User: The target is a bacterial DUF4160 domain-containing protein.

Target sequence: MPRIKGIPGPYRFFFTSFDCIEPPHVHVERENKTCKFWLEPLGLARSHGFSARELNAIRRIIQTHRAIILEVWHEHCG

Starting antibody Fv, with heavy (HC) and light (LC) chains each numbered sequentially: VH: EVQLEESGGGLVTPGGSLRLSCAASGYNVGEYIMSWVRQTPEKRLEWVAFINEYTDSASYPDTVKGRFTISRDDAKNTLYLQMSSLQSEDTAMYYCTRYDPSLTMYWGRGTTLTVSS VL: QAVVTQESALTTSPGETVTLTCRSSTGAVTESHEANWVQEKPDHLFTGLIGATDNRAAGVPVRFSGSLIGGKAALTITGAQTEDEAIYFCALIHKSRIVFGGGTKLTVL

Reply: All structures and binding outcomes here are computed predictions, with no laboratory measurement behind them.

User: What happens with leucine in place of HC Asn52, in CDR-H2, and threonine in place of LC Glu34, in CDR-L1?

Reply: The mutant is predicted to bind better and becomes the current lead. Leucine gives up the asparagine's hydrogen bonds to target Glu22 and the Phe18 backbone, but still packs against both residues and adds Ile21, a plausibly good greasy fit. Thr34 hydrogen-bonds to target Ser17 but loses the glutamate's packing on Met1 and Thr16. Elsewhere, HC Glu53 gains a salt bridge to target Arg46, while LC Ile98 leaves Phe18. Neither mutation can be credited alone.

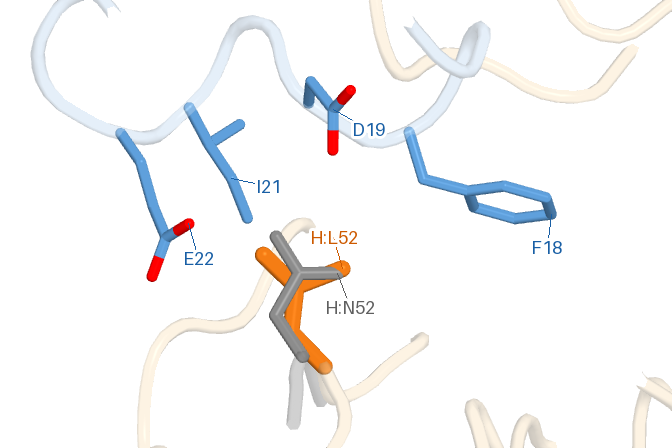
Leucine in place of HC Asn52, with the old side chain gray, the new one orange, and target Phe18, Asp19, Ile21 and Glu22 blue. Only one of the repeated predictions is pictured each time, with dashes for its possible hydrogen bonds; the description keeps to bonds found in a majority of the models.

User: And lysine in place of HC Pro101, in CDR-H3?

Reply: That is a predicted gain, so it joins the lead. Both side chains only graze target Met1, and the contacts don't explain the improvement.

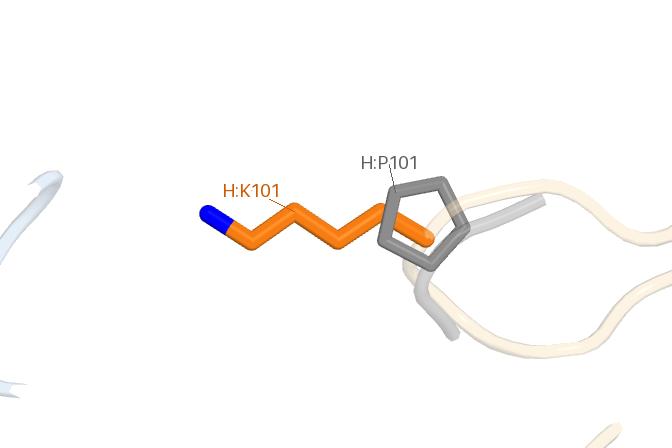
Lysine in place of HC Pro101, with no target residue near enough to draw.

User: What about leucine in place of HC Tyr54, in CDR-H2?

Reply: It is a poorer predicted binder, and the lead stands. Both residues rest against target Arg46, but a flat aromatic ring may suit arginine's planar, charged end better than a branched aliphatic group does.

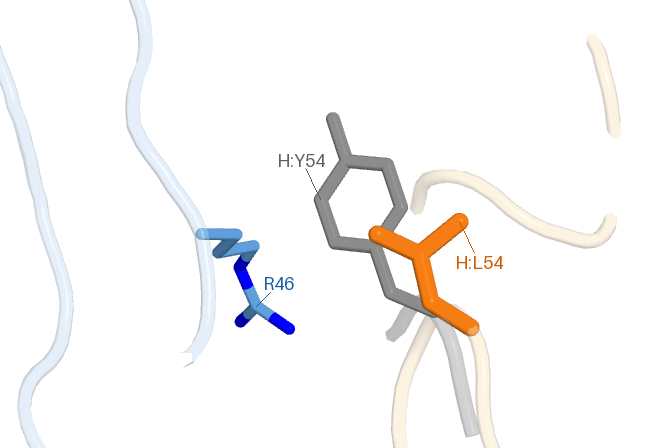
Leucine in place of HC Tyr54, beside target Arg46.

User: In the same loop, how do valine in place of HC Leu52 and histidine in place of HC Ser59 fare?

Reply: The predicted loss is large, so both are dropped. In the lead, Leu52 covers target Phe18, Ile21 and Glu22, and Ser59 touches Ile21. The mutant cannot be placed reliably on the target. Valine may be too short, or histidine too bulky.

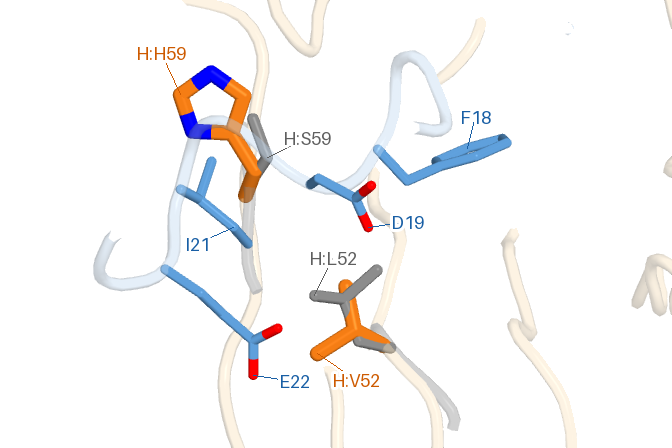
Valine in place of HC Leu52 and histidine in place of HC Ser59, with target Phe18, Ile21 and Glu22.

User: Suppose we put phenylalanine in place of HC Leu52 and glutamine in place of HC Tyr54?

Reply: This mutant is predicted to bind far worse than the lead. Its position is too uncertain to read contacts from. A ring might crowd the space by target Phe18, while glutamine removes the aromatic face that meets Arg46.

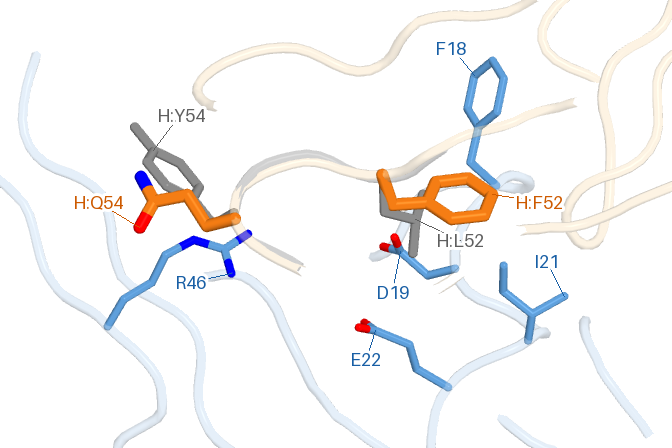
Phenylalanine in place of HC Leu52 and glutamine in place of HC Tyr54, overlaid on the earlier pose with target Phe18, Ile21, Glu22 and Arg46.

User: How about tyrosine in place of HC Thr55, in CDR-H2, with serine in place of LC Thr34?

Reply: The pair brings a predicted loss and is set aside. Tyrosine reaches target Trp38 and Ala45, hydrogen-bonding to the latter's backbone, but abandons threonine's hydrogen bond to Glu22. Ser34 bonds to target Ser17, which Thr34 only brushes in the current lead. The new contacts may not make up for the Glu22 bond.

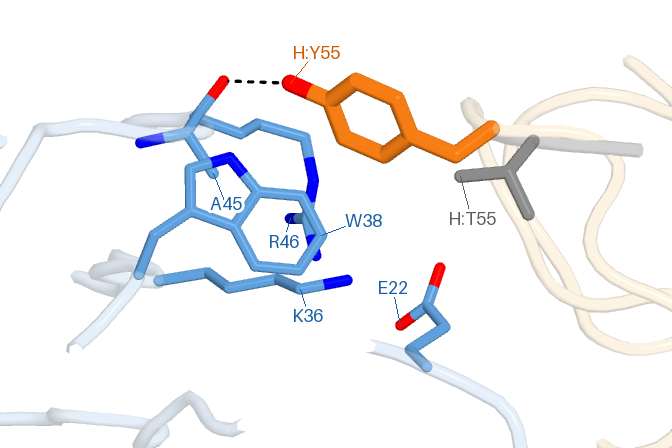
Tyrosine in place of HC Thr55, among target Glu22, Trp38 and Ala45.

User: What does tyrosine in place of HC Leu52 do alone?

Reply: It makes a much poorer predicted binder, so leucine stays. No dependable pose emerges. This mutation is isolated, and it suggests that the space leucine fills among target Phe18, Ile21 and Glu22 cannot take a large ring.

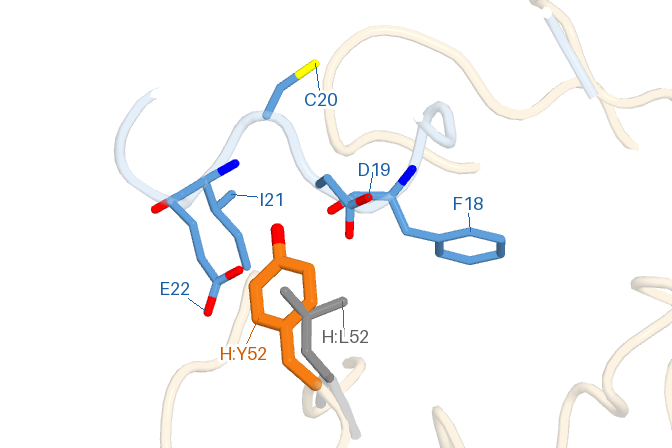
Tyrosine in place of HC Leu52, superimposed on the earlier pose with target Phe18, Ile21 and Glu22.

User: And proline in place of HC Ala58, in CDR-H2, plus glutamate in place of HC Tyr99, in CDR-H3?

Reply: Predicted binding is far worse, and neither is kept. Ala58 hardly meets target Ile21, whereas Tyr99 packs against Phe18. With no trustworthy pose, the cause is unclear: glutamate would put a charge beside a hydrophobic ring, and proline could distort the backbone.

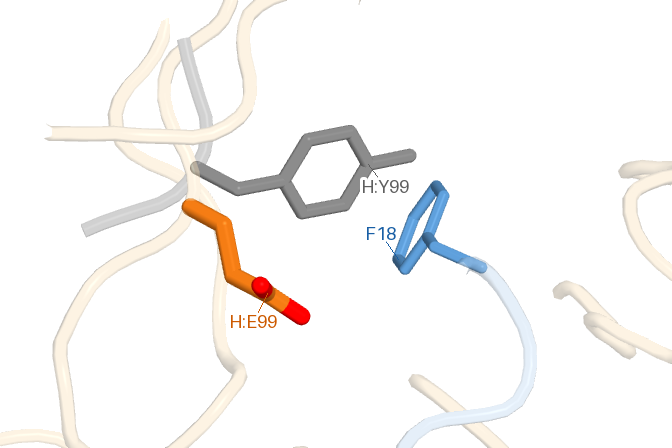
Glutamate in place of HC Tyr99, near target Phe18.

User: What comes of arginine in place of HC Gly30, in CDR-H1, and valine in place of LC Ile93, in CDR-L3?

Reply: The result is a better predicted binder and the new lead. Position 30 makes no lasting target contact either way. The smaller valine keeps isoleucine's packing on target Ser17 and Phe18, though its backbone hydrogen bond to Ser17 is absent here. LC Ser96 gains packing on target Ile21. The loop may settle more snugly, but the contacts offer no clear explanation.

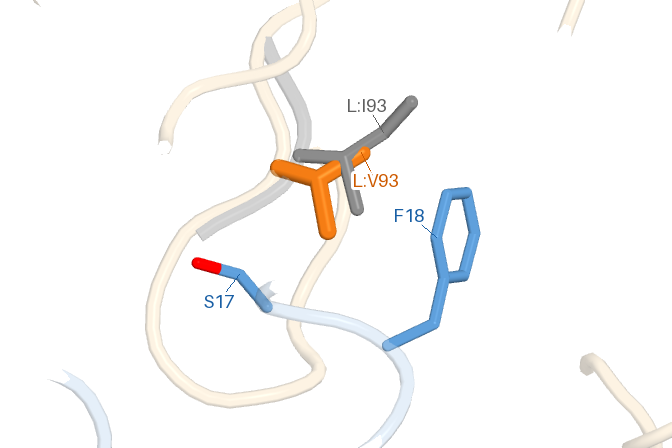
Valine in place of LC Ile93, beside target Ser17 and Phe18.

User: What about tyrosine in place of HC Ser57, in CDR-H2?

Reply: Predicted binding is essentially unchanged, so serine stays. Tyrosine retains packing on target Ile21 and Glu22 and adds Pro23, but loses the hydrogen bond to Glu22. HC Leu52 picks up target Asp19, while HC Phe50 loses Ile21. These exchanges seem to cancel.

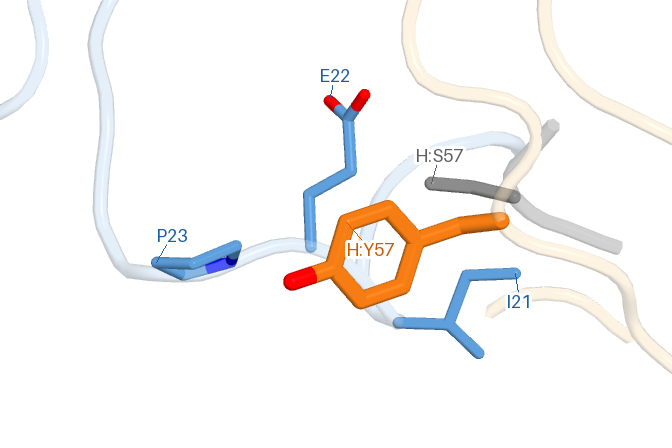
Tyrosine in place of HC Ser57, with target Ile21, Glu22 and Pro23.

User: And lysine in place of HC Tyr54 with valine in place of HC Ser57?

Reply: They produce a large predicted loss and are discarded. Lysine lies against target Arg46 as tyrosine did, but brings a positive charge that probably repels it. Valine still touches Ile21 and Glu22, yet has no hydroxyl to bond with the glutamate. HC Thr55 loses its bond to Glu22 as well.

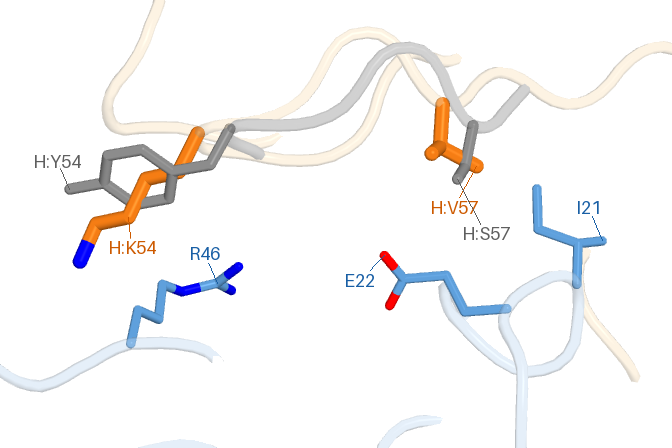
Lysine in place of HC Tyr54 and valine in place of HC Ser57, with target Ile21, Glu22 and Arg46.

User: How do isoleucine in place of HC Leu103, in CDR-H3, and glycine in place of LC Ser32, in CDR-L1, turn out?

Reply: The mutant is predicted to bind worse, leaving the lead as it is. Leucine spans target Met1, Thr16 and Phe18, while the differently branched isoleucine holds only Met1. Glycine keeps the backbone hydrogen bond to target Ser17 but loses serine's contact with His76. LC Val93 gains a backbone bond to Ser17, and LC Ser96 slips off Ile21. Reduced packing is the likely cost.

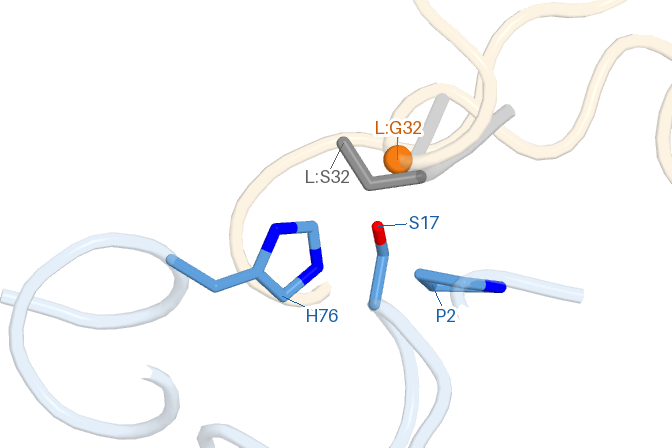
Glycine in place of LC Ser32, near target Pro2, Ser17 and His76.

User: What if isoleucine in place of HC Leu103 comes with threonine in place of HC Ser57?

Reply: This is also a poorer predicted binder, and it is not kept. Isoleucine loses leucine's packing and merely skims target Phe18. Thr57 still touches Ile21 and Glu22, but neither it nor HC Thr55 now hydrogen-bonds to Glu22. New bonds from LC Thr34 and Val93 to target Ser17 apparently fail to compensate.

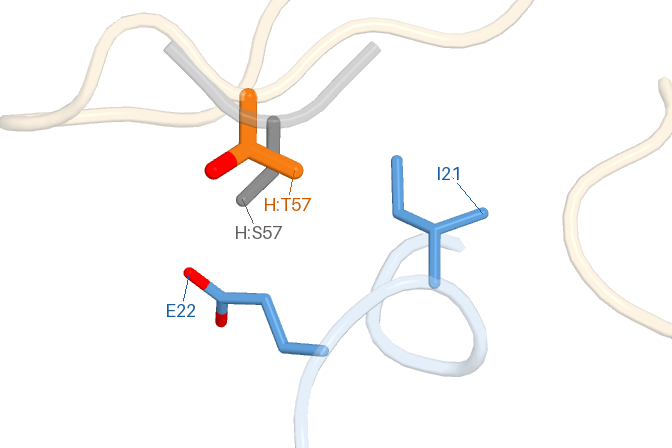
Threonine in place of HC Ser57, beside target Ile21 and Glu22.

User: What about aspartate in place of LC Thr34 and alanine in place of LC Ser96, in CDR-L3?

Reply: Together they give a predicted gain and are carried forward. Thr34 only grazes target Thr16 and Phe18, whereas aspartate packs on Met1 and hydrogen-bonds to its backbone, perhaps helped by the positive amino terminus. Alanine sheds the serine hydroxyl's hydrogen bonds to the target backbone around Phe18, keeps the backbone-to-backbone bond with Ser17, and packs on Cys20 as well as Ile21. Either mutation could be responsible.

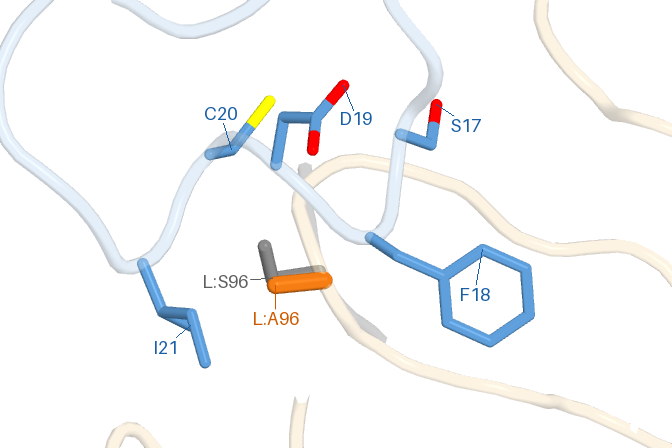
Alanine in place of LC Ser96, with target Ser17, Phe18, Cys20 and Ile21.

User: And aspartate in place of HC Tyr54 with arginine in place of HC Ser57?

Reply: The mutant is predicted to bind worse, so the lead holds. Asp54 forms a salt bridge with target Arg46, and Arg57 forms one with Glu22 while touching Pro23. However, the ring against Arg46 is gone, position 57 leaves Ile21, and HC Thr55 loses its Glu22 bond. Pairing charges may not repay those losses.

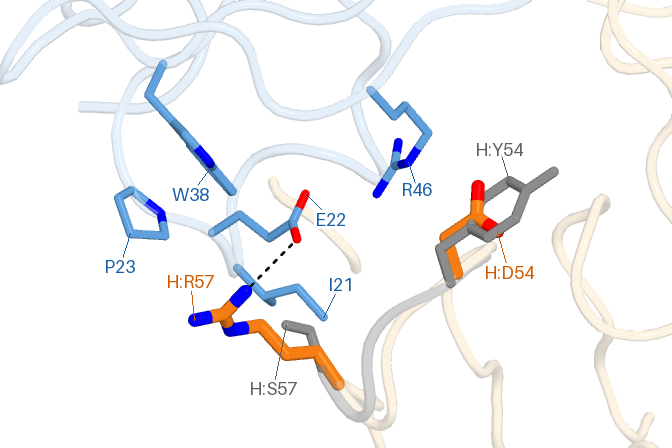
Aspartate in place of HC Tyr54 and arginine in place of HC Ser57, with target Ile21, Glu22, Pro23 and Arg46.

User: Which design is best overall, and what does this target want?

Reply: The best carries HC Arg30, Leu52 and Lys101 with LC Asp34, Val93 and Ala96. It is predicted to bind far better than the start, with a confidently modelled interface.

Final sequence: VH: EVQLEESGGGLVTPGGSLRLSCAASGYNVREYIMSWVRQTPEKRLEWVAFILEYTDSASYPDTVKGRFTISRDDAKNTLYLQMSSLQSEDTAMYYCTRYDKSLTMYWGRGTTLTVSS VL: QAVVTQESALTTSPGETVTLTCRSSTGAVTESHDANWVQEKPDHLFTGLIGATDNRAAGVPVRFSGSLIGGKAALTITGAQTEDEAIYFCALVHKARIVFGGGTKLTVL

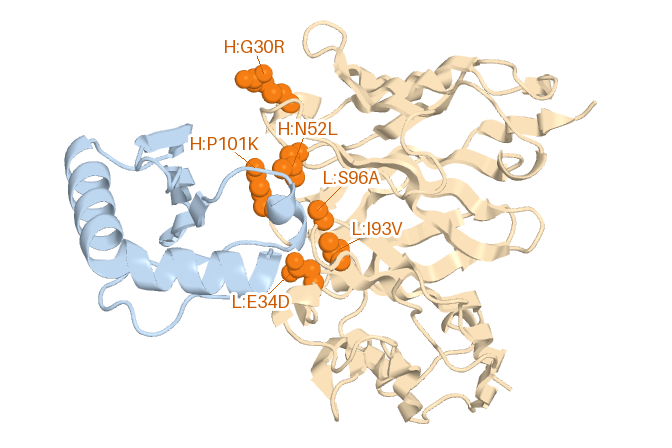
The final complex, with the target pale blue, the binder pale orange, and side chains that differ from the start as orange spheres.

The predictions favor a close hydrophobic fit around target Phe18 and Ile21, built from HC Ile33, Phe50, Leu52, Tyr99 and Leu103 with LC Val93, Ala96 and Ile98. Shape appears to matter, with leucine preferred at HC 52 and probably at HC 103.

Around that core, they favor small hydroxyl side chains at HC 55 and 57 for target Glu22, although tyrosine is tolerated at 57. Target Arg46 is best met by HC Tyr54, with HC Glu53 supplying the opposite charge. The LC holds target Ser17 through backbone bonds from positions 32, 93 and 96, and reaches Met1 with Asp34.

They disfavor large rings at HC 52 and the loss of the ring at HC 54. Judging from paired mutations, it is also best to avoid a positive charge beside target Arg46, a charge against Phe18, and changes that break HC Thr55's bond to Glu22.